# Nanobody designs against a HEPN domain-containing protein

The target is a HEPN domain-containing protein from Betaproteobacteria.

Target sequence: MTDEAKFNRFSIALKDFEKAKAFLAEAKNQQYGGLIHEALVFSAIICYFRPFTHNEKDPNSAAAPKLELSDFAPLSPDELCIHEICKELRNKALAHAEIKHHPTRLDRETGLISSAIFSLVGRAPDLEGLSELICKFIKQCHNKRADYVHAVRAP

Starting nanobody, numbered sequentially along the chain: QVQLVESGGGLVQAGGSLRLSCVVSGSVTRVIRMGWYRQAPGKQRELVAAIQPSGNTNYVDSVKGRFTISKDNAKKTVYLQMNSLKPEDTADYFCNLAQLSGGLKEVWGQGTQVTVSS

Predicted starting complex, target first:
Amino acid sequence: MTDEAKFNRFSIALKDFEKAKAFLAEAKNQQYGGLIHEALVFSAIICYFRPFTHNEKDPNSAAAPKLELSDFAPLSPDELCIHEICKELRNKALAHAEIKHHPTRLDRETGLISSAIFSLVGRAPDLEGLSELICKFIKQCHNKRADYVHAVRAP
Amino acid sequence: QVQLVESGGGLVQAGGSLRLSCVVSGSVTRVIRMGWYRQAPGKQRELVAAIQPSGNTNYVDSVKGRFTISKDNAKKTVYLQMNSLKPEDTADYFCNLAQLSGGLKEVWGQGTQVTVSS
């Protein structure tokens, strides 16, 4: 991997992490469990996890492989749990987008109509913890990419 | 194999109080969150309050300042203290547990009815 590609993998990730941080910050201004709050939490989770799923796009540009957790300092058990929850919620959200019609089922014992309504807010990780984790990754991305800044400066 | 059993529902006058309990039985894995949901007749089930393993809590605006979610880890129990009850709080209340167990999984209780008379 070229020094330019190493610089760009962290720079691309920084853009996604900064967006995720911004979405979480705005979510704090919204009604918990409301439509806008849920949309912002969804957007934050998608942006947060994208660096760990992003593949190289162009072999002649600064395209870089996805990040791995091993690219960063070890996570605490709580931080790893947050990361895994985000992974699962992203995967469930993508599965719901591909299966648009879920069967509605009447629960005969309770008389409740169950539906396959996916709600991120009820399943989201500790958002304060996620915000802190994102800040740690942002700082580490800045530090790690500083080693390669020469590759993107004009002579 | 995880089961949730709610209790503490009933009929109460507006302005009154109730305390709901949710007892967790069985082997739980990495708990992400527990919460209370409610479903009024003809409406969709909605989140009311959530509590994280860290102790952090969140409430929907309609119950902030009136309801308090708490937990007792030793008793494997989550509580919802409901004060200043209003007729619009009338619903079936359901306990929910989200956990990581080979993926994100949720468990629901059978619910407990709360009826607030005017």
């Amino acid at each position: 991997m070229t020094d330019e590609a190493k610089f760009n993998r962290f720079s691309i990730a920084l853009k996604d992490f900064e967006k995720a941080k911004a979405f979480l910050a705005e979510a704090k201004n919204q009604q918990y469990g409301g439509l806008i709050h849920e949309a912002l939490v969804f957007s934050a989770i998608i942006c947060y996890f994208r660096p760990f799923t992003h593949n190289e796009k162009d072999p002649n540009s600064a395209a870089a492989p996805k990040l791995e957790l091993s690219d960063f300092a070890p996570l605490s058990p709580d931080e790893l749990c947050i990361h895994e929850i985000c992974k699962e919620l992203r995967n469930k959200a993508l599965a719901h987008a591909e299966i648009k019609h879920h069967p509605t089922r009447l629960d005969r014992e309770t008389g409740l109509i169950s539906s396959a309504i996916f709600s991120l807010v009820g399943r989201a990780p500790d958002l304060e913890g996620l915000s802190e984790l994102i800040c740690k990754f942002i700082k580490q991305c800045h530090n790690k990419r500083a080693d390669y800044v020469h590759a993107v400066r004009a002579p | 194999q995880v089961q949730l059993v709610e209790s503490g529902g009933g009929l109460v006058q507006a302005g009154g109080s109730l305390r709901l309990s949710c007892v967790v039985s069985g082997s739980v894995t990495r708990v992400i969150r527990m919460g209370w949901y409610r479903q009024a007749p003809g409406k969709q089930r909605e989140l009311v309050a959530a509590i994280q393993p860290s102790g952090n809590t969140n409430y929907v605006d309609s119950v902030k300042g009136r309801f308090t979610i708490s937990k007792d880890n030793a008793k494997k129990t989550v509580y919802l203290q409901m004060n200043s009850l209003k007729p619009e709080d009338t619903a079936d209340y359901f306990c929910n547990l989200a956990q990581l167990s080979g993926g994100l999984k949720e468990v629901w209780g059978q619910g407990t009815q709360v009826t607030v008379s005017s």

Every structure and outcome here comes from a predictive model, and no binding has been measured.

## N56L

Q: The binder's N56, in CDR2, hydrogen-bonds to the target's D126. What does leucine do here?

A: The predicted effect is strongly negative, and the model cannot place the binder reliably. Leucine is similar in size but cannot donate that hydrogen bond, so the likely cost is leaving a carboxylate without its partner.

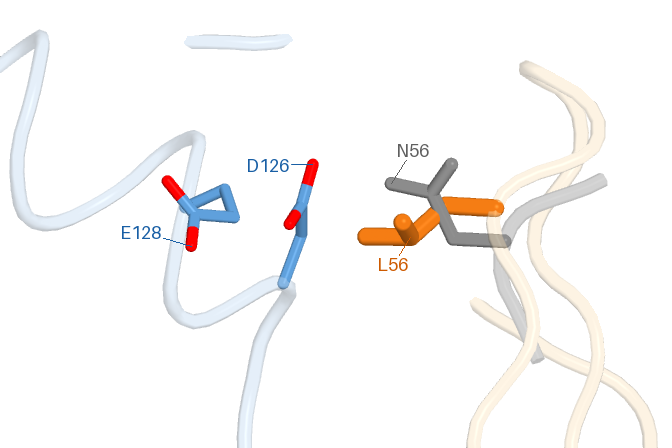
N56L near the target's D126 and E128, with the old side chain gray, the new one orange and target residues blue. Throughout, dashed lines are the polar contacts of just the one model drawn; the discussion ignores those that don't recur across predictions.

## L104T/E106R

Q: In CDR3, L104 rests against the target's E88, L89, K92 and R123, while E106 forms a salt bridge with R123. What if they become threonine and arginine?

A: This is a far poorer predicted binder, with no dependable placement. Threonine offers less nonpolar surface and arginine puts like charges together, so either could be responsible.

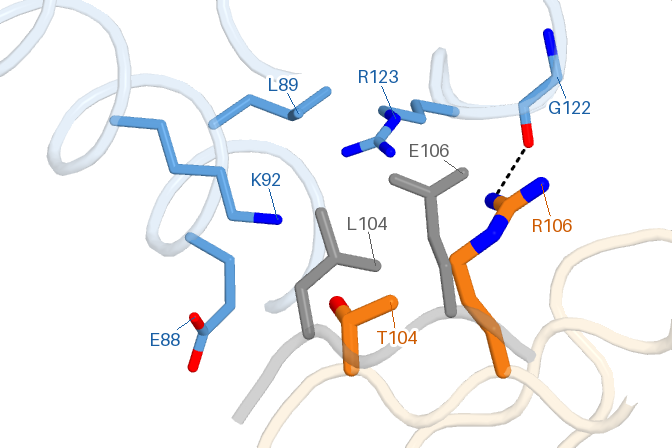
L104T/E106R beside the target's E88, L89, K92 and R123.

## N58R

Q: CDR2's N58 lies against the target's Y32. How does arginine fare?

A: It is expected to hurt, and the binding geometry becomes uncertain. A long, positive side chain may fit poorly here, though no contacts are available to confirm that.

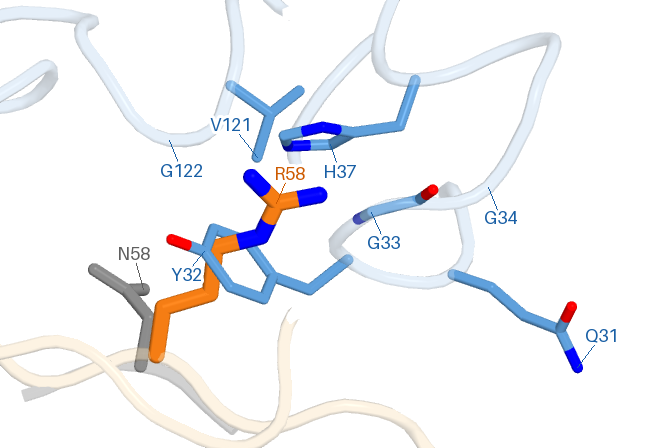
N58R overlaid on the earlier design's pose, near the target's Q31, Y32 and V121.

## R30Y/Q52K/N56H

Q: CDR1's R30 hydrogen-bonds to the backbone of the target's P77 and touches C81, while CDR2's Q52 and N56 both meet the target's D126. What follows from tyrosine, lysine and histidine, respectively?

A: By the model, the design is much less likely to bind, and no reliable complex emerges. Disturbing the hydrogen bond to D126 is one possible cause, but the changes cannot be separated.

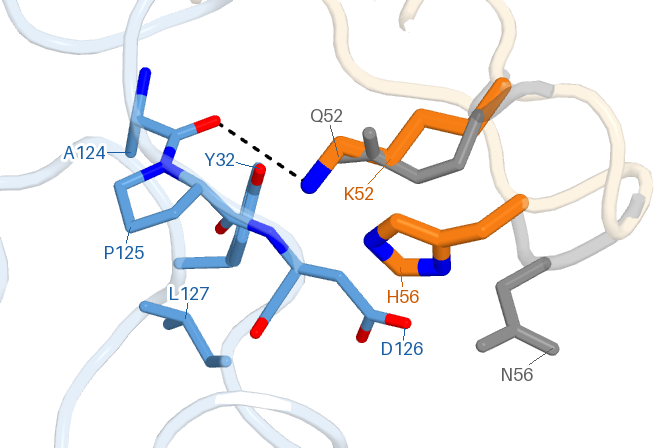
Q52K and N56H near the target's Y32, P125 and D126.

## Q52Y

Q: The binder's Q52 contacts the target's D126. What happens with tyrosine alone?

A: The change is predicted to stabilize the complex, and this design becomes the incumbent, the best so far and the base for further changes. Y52 covers the target's P125 as well as D126, while the binder's N56 settles against D126 and its L100 reaches the target's E84. Aromatic rings sit well against proline, which may explain the gain.

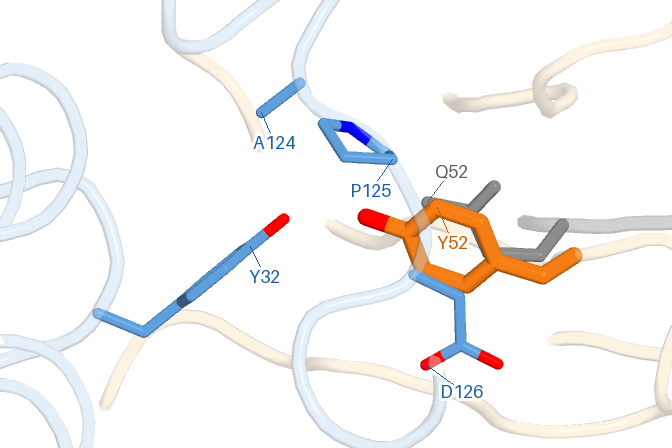
Q52Y beside the target's A124, P125 and D126.

## I32L

Q: CDR1's I32 leans on the target's helical I85. Does its isomer, leucine, behave differently?

A: The predicted effect is large and negative. L32 touches the target's C81 and I85, but the binder repositions. Its R33 and Y37 gain hydrogen bonds to the target's backbone, while its L104 and E106 lose close packing with the target's R123. The altered branching seems to improve some contacts at CDR3's expense.

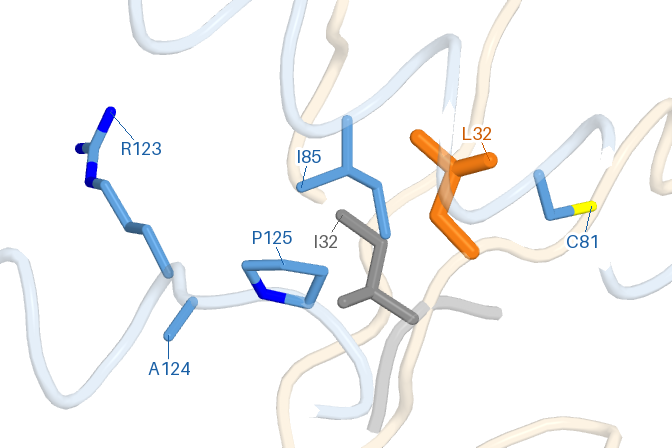
I32L near the target's C81, I85 and R123.

## N56K/L100I

Q: The binder's N56 hydrogen-bonds to the target's D126, and CDR3's L100 touches the target's E84. What do lysine and isoleucine bring?

A: They are predicted to destabilize the complex severely, leaving its arrangement unresolved. Lysine complements aspartate in charge but may be too long for this site; isoleucine could also contribute.

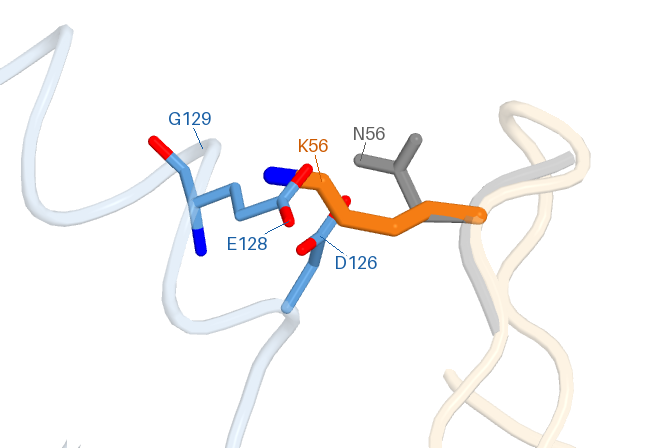
N56K overlaid on the earlier design's pose, near the target's D126, E128 and G129.

## N58E/L104I

Q: The binder's N58 meets the target's Y32, and its L104 meets the target's E88, L89, K92 and R123. How do glutamate and isoleucine compare?

A: The pair makes a better predicted binder and joins Y52 in the incumbent. E58 stays against Y32, and I104 keeps those neighbors except K92. The binder's L100 also leaves the target's E84. The contacts do not explain the improvement or show which change supplies it.

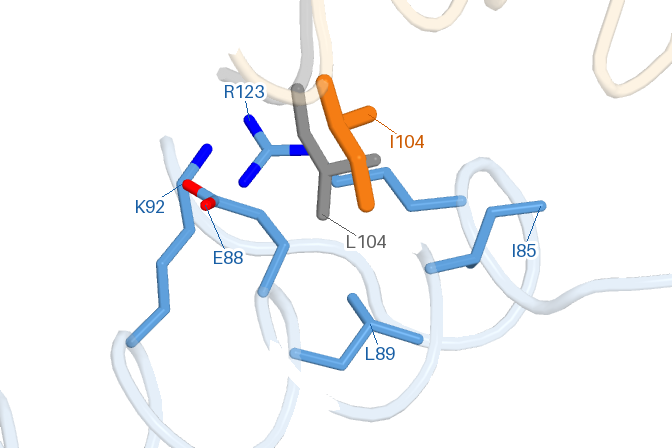
L104I beside the target's E88, L89, K92 and R123.

## Y52V/E58K

Q: The binder's Y52 now hydrogen-bonds to the target's Y32 and covers P125 and D126, while the binder's E58 touches that same tyrosine. What about valine and lysine?

A: They are expected to hurt considerably. The binder moves, and V52 retains only D126. K58 gains a salt bridge to the target's E128, which apparently cannot offset the lost ring or the new orientation.

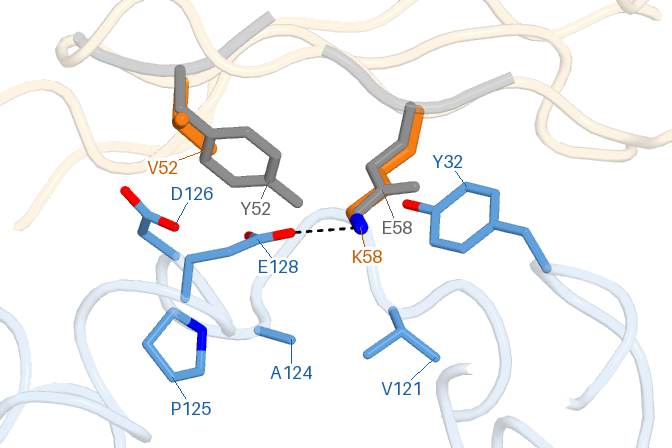
Y52V/E58K near the target's Y32, P125, D126 and E128.

## Y52N/E106T

Q: The binder's Y52 spans the target's Y32, P125 and D126, and its E106 pairs with the target's R123. What results from asparagine and threonine?

A: Binding becomes far less likely by the model, which finds no trustworthy placement. Both the ring and the salt bridge are removed, and either loss might suffice.

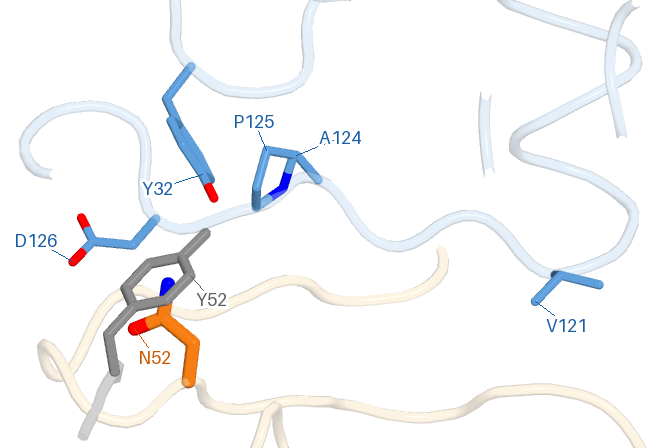
Y52N near the target's Y32, P125 and D126.

## Y59F/L100I

Q: CDR2's Y59 only grazes the target's Y32, and CDR3's L100 now just skims the target's C81, E84 and I85. What is the effect of phenylalanine and isoleucine?

A: The result is a much poorer predicted binder. F59 remains peripheral and I100 contacts E84, but the binder's I104 loses the target's R123. Branching near the backbone at position 100 may reshape CDR3, although these modest differences hardly explain so large a drop.

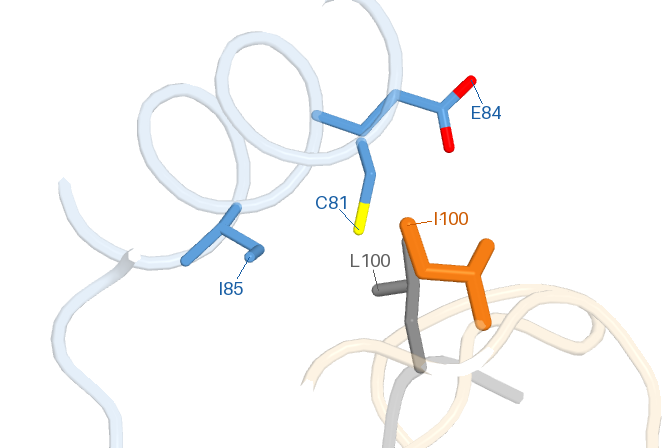
L100I beside the target's C81, E84 and I85.

## S54Y/L100N

Q: CDR2's S54 hydrogen-bonds to the target's D126, while the binder's L100 sits loosely by the target's helix. What do tyrosine and asparagine do?

A: The predicted effect is sharply negative, with no settled binding geometry. Tyrosine probably cannot put its hydroxyl where serine does, though the polar change at 100 may share the blame.

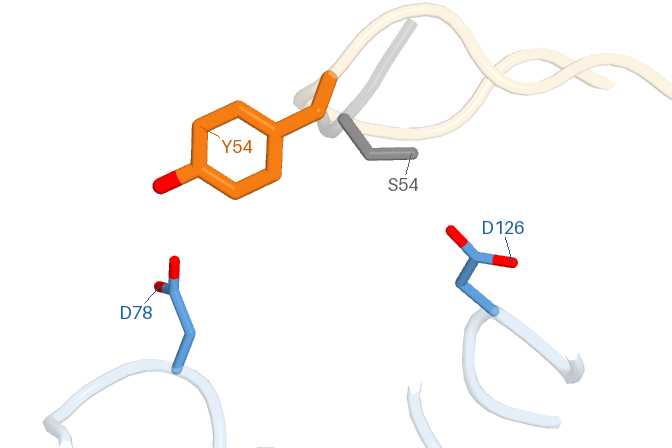
S54Y overlaid on the earlier design's pose, near the target's D78 and D126.

## I32L/R33N/E106D

Q: The binder's I32 touches the target's I85, its R33 lies against the target's G122 and hydrogen-bonds to that backbone, and its E106 pairs with the target's R123. How do leucine, asparagine and aspartate fare together?

A: They are predicted to stabilize the complex, and all three enter the incumbent. N33 keeps the hydrogen bond, D106 keeps the salt bridge, and L32 adds R123. The binder's Y52 now hydrogen-bonds to the backbone of the target's A124 and P125, and its N56 reaches the target's E128. Since I32L alone is predicted to hurt, the shorter side chains may permit a closer fit that accommodates it.

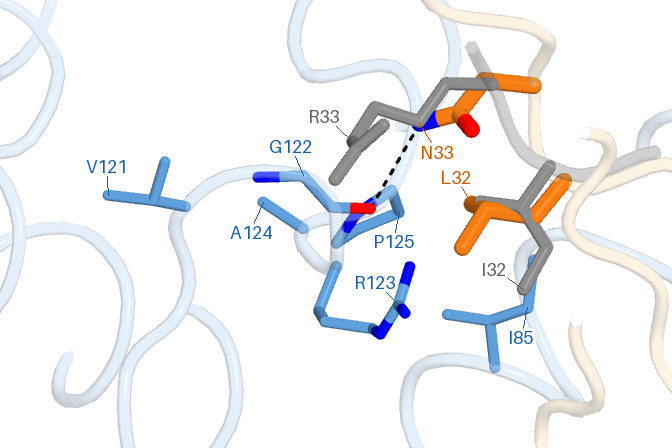
I32L and R33N near the target's I85, G122 and R123.

## A98Y/Q99L/S101R

Q: In CDR3, A98 brushes the target's R123, while Q99 and S101 have no lasting partner. What comes of tyrosine, leucine and arginine?

A: The predicted effect is neutral, so the incumbent stays. Y98 lies along R123 and hydrogen-bonds to its backbone, while L99 and R101 remain unengaged. The binder's L32 loses R123, and its Y52 loses the hydrogen bond to the target's P125, so gains and losses seem to cancel.

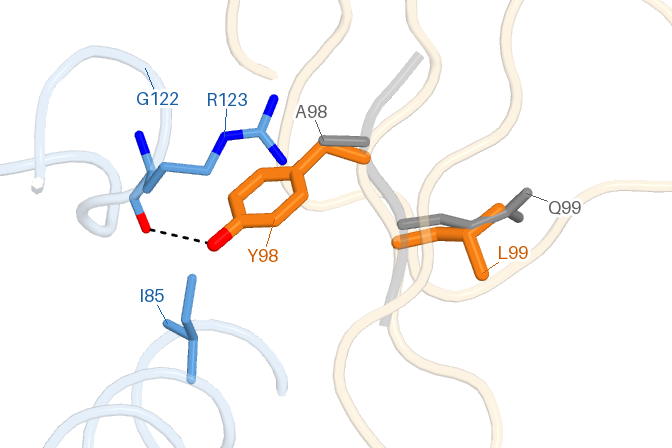
A98Y and Q99L near the target's I85, G122 and R123.

## A98Y

Q: The binder's A98 makes only glancing contact with the target's R123. What does tyrosine do by itself?

A: The design is about as likely to bind as the incumbent, by the model, and is not kept. The binder's Y98 and Y37 hydrogen-bond to R123, but its L32 trades R123 for the target's C81, and its Y52 again loses the bond to P125. The ring appears to redistribute contacts without improving the fit.

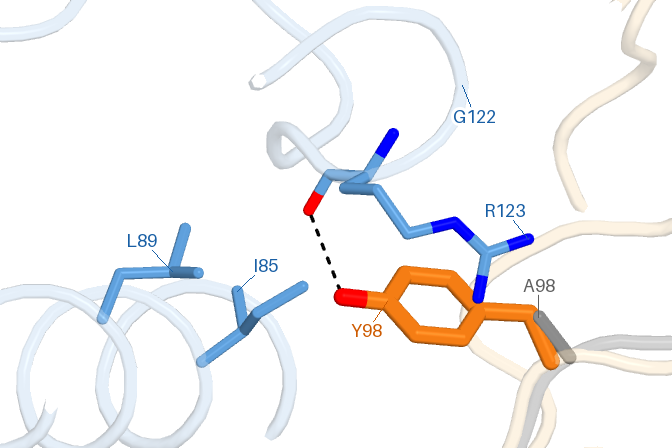
A98Y beside the target's I85, L89, G122 and R123.

## N33R/Y52F/D106E

Q: The binder's N33 hydrogen-bonds to the target's G122, its Y52 to the target's A124 and P125, and its D106 pairs with the target's R123. What if 33 and 106 revert and 52 becomes phenylalanine?

A: This is predicted to destabilize the complex greatly. R33 and E106 keep those partners, and F52 still covers P125 and D126, but its backbone hydrogen bonds to the target are gone. The missing hydroxyl is a plausible cause. So is returning L32 to the company of R33 and E106, where it fared badly before.

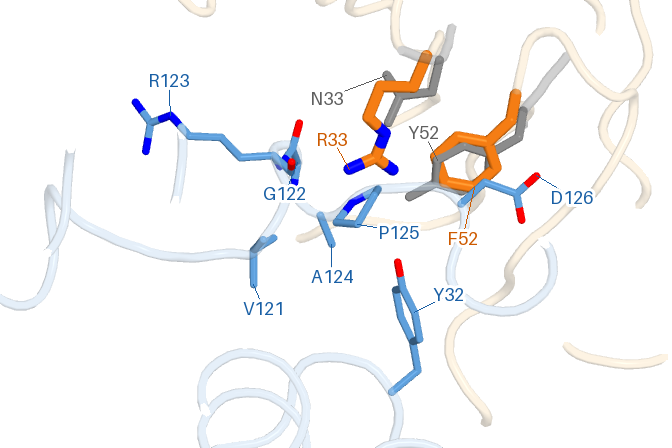
Y52F and N33R near the target's G122, A124, P125 and D126.

## Y52D

Q: The binder's Y52 covers the target's P125 and D126 and hydrogen-bonds to the adjoining backbone. How does aspartate compare?

A: It is expected to hurt badly, and the model cannot settle on a complex. Aspartate lacks both ring and hydrogen-bond donor, and its charge probably repels D126.

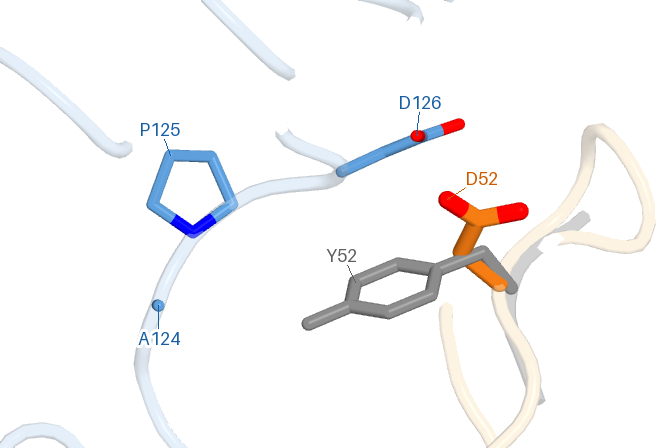
Y52D overlaid on the earlier design's pose, near the target's A124, P125 and D126.

## A98Y/S101R/K105R

Q: CDR3's A98 sits at the edge of the target's R123, while S101 and K105 make no consistent contact. What do tyrosine and two arginines change?

A: The result is a comparable predicted binder, and the incumbent stands. Y98 again engages R123 as the binder's L32 gives it up. Neither arginine finds a stable partner, which probably explains the resemblance to A98Y alone.

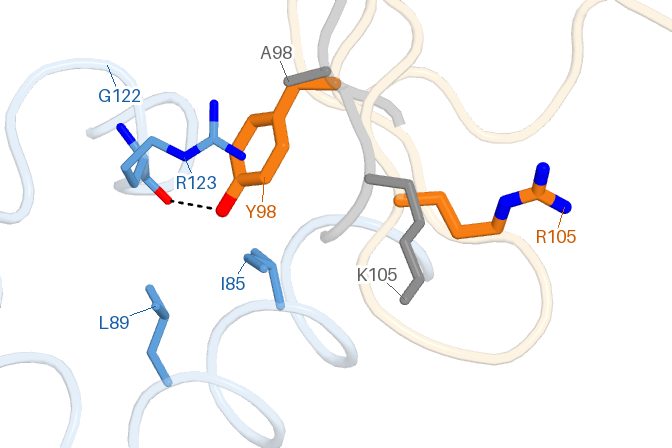
A98Y and K105R near the target's I85, L89, G122 and R123.

## The best design and what the target favors

The best design carries I32L/R33N/Q52Y/N58E/L104I/E106D. It is a far better predicted binder than the starting nanobody, and the model is confident of its interface.

Final sequence: QVQLVESGGGLVQAGGSLRLSCVVSGSVTRVLNMGWYRQAPGKQRELVAAIYPSGNTEYVDSVKGRFTISKDNAKKTVYLQMNSLKPEDTADYFCNLAQLSGGIKDVWGQGTQVTVSS

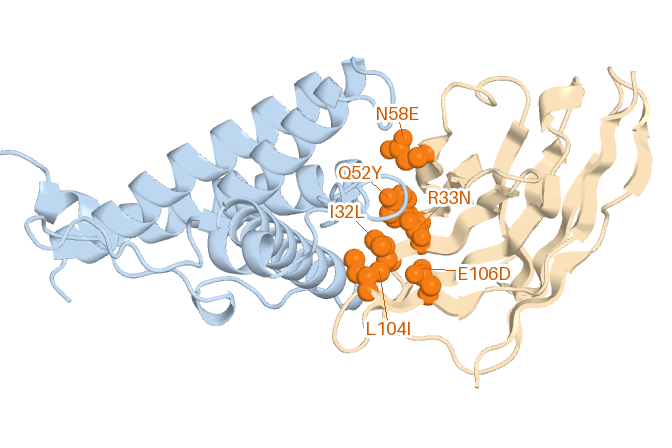
The whole final complex, with the target pale blue, the binder pale orange and side chains that differ from the start as orange spheres.

The predictions favor a close match to the target's loop from G122 to D126. Tyrosine at binder position 52 supplies a ring against P125 and hydrogen bonds to the backbone, while the small donors S54 and N56 serve D126. Asparagine at 33 meets the backbone of G122, and an acid at 106 pairs with R123.

Against the target's helix from E84 to E88, the favored binder residues are nonpolar: L100, I104 and L32, the last only alongside N33 and D106. The binder's E58 and framework L47 meet the target's Y32.

The predictions argue against leucine at binder position 56, aspartate at 52 and arginine at 58. Designs that replace S54 or L100, or remove the acid at 106, also fare poorly, though always with other changes present. Tyrosine at 98 and changes at the unengaged CDR3 positions bring no predicted gain.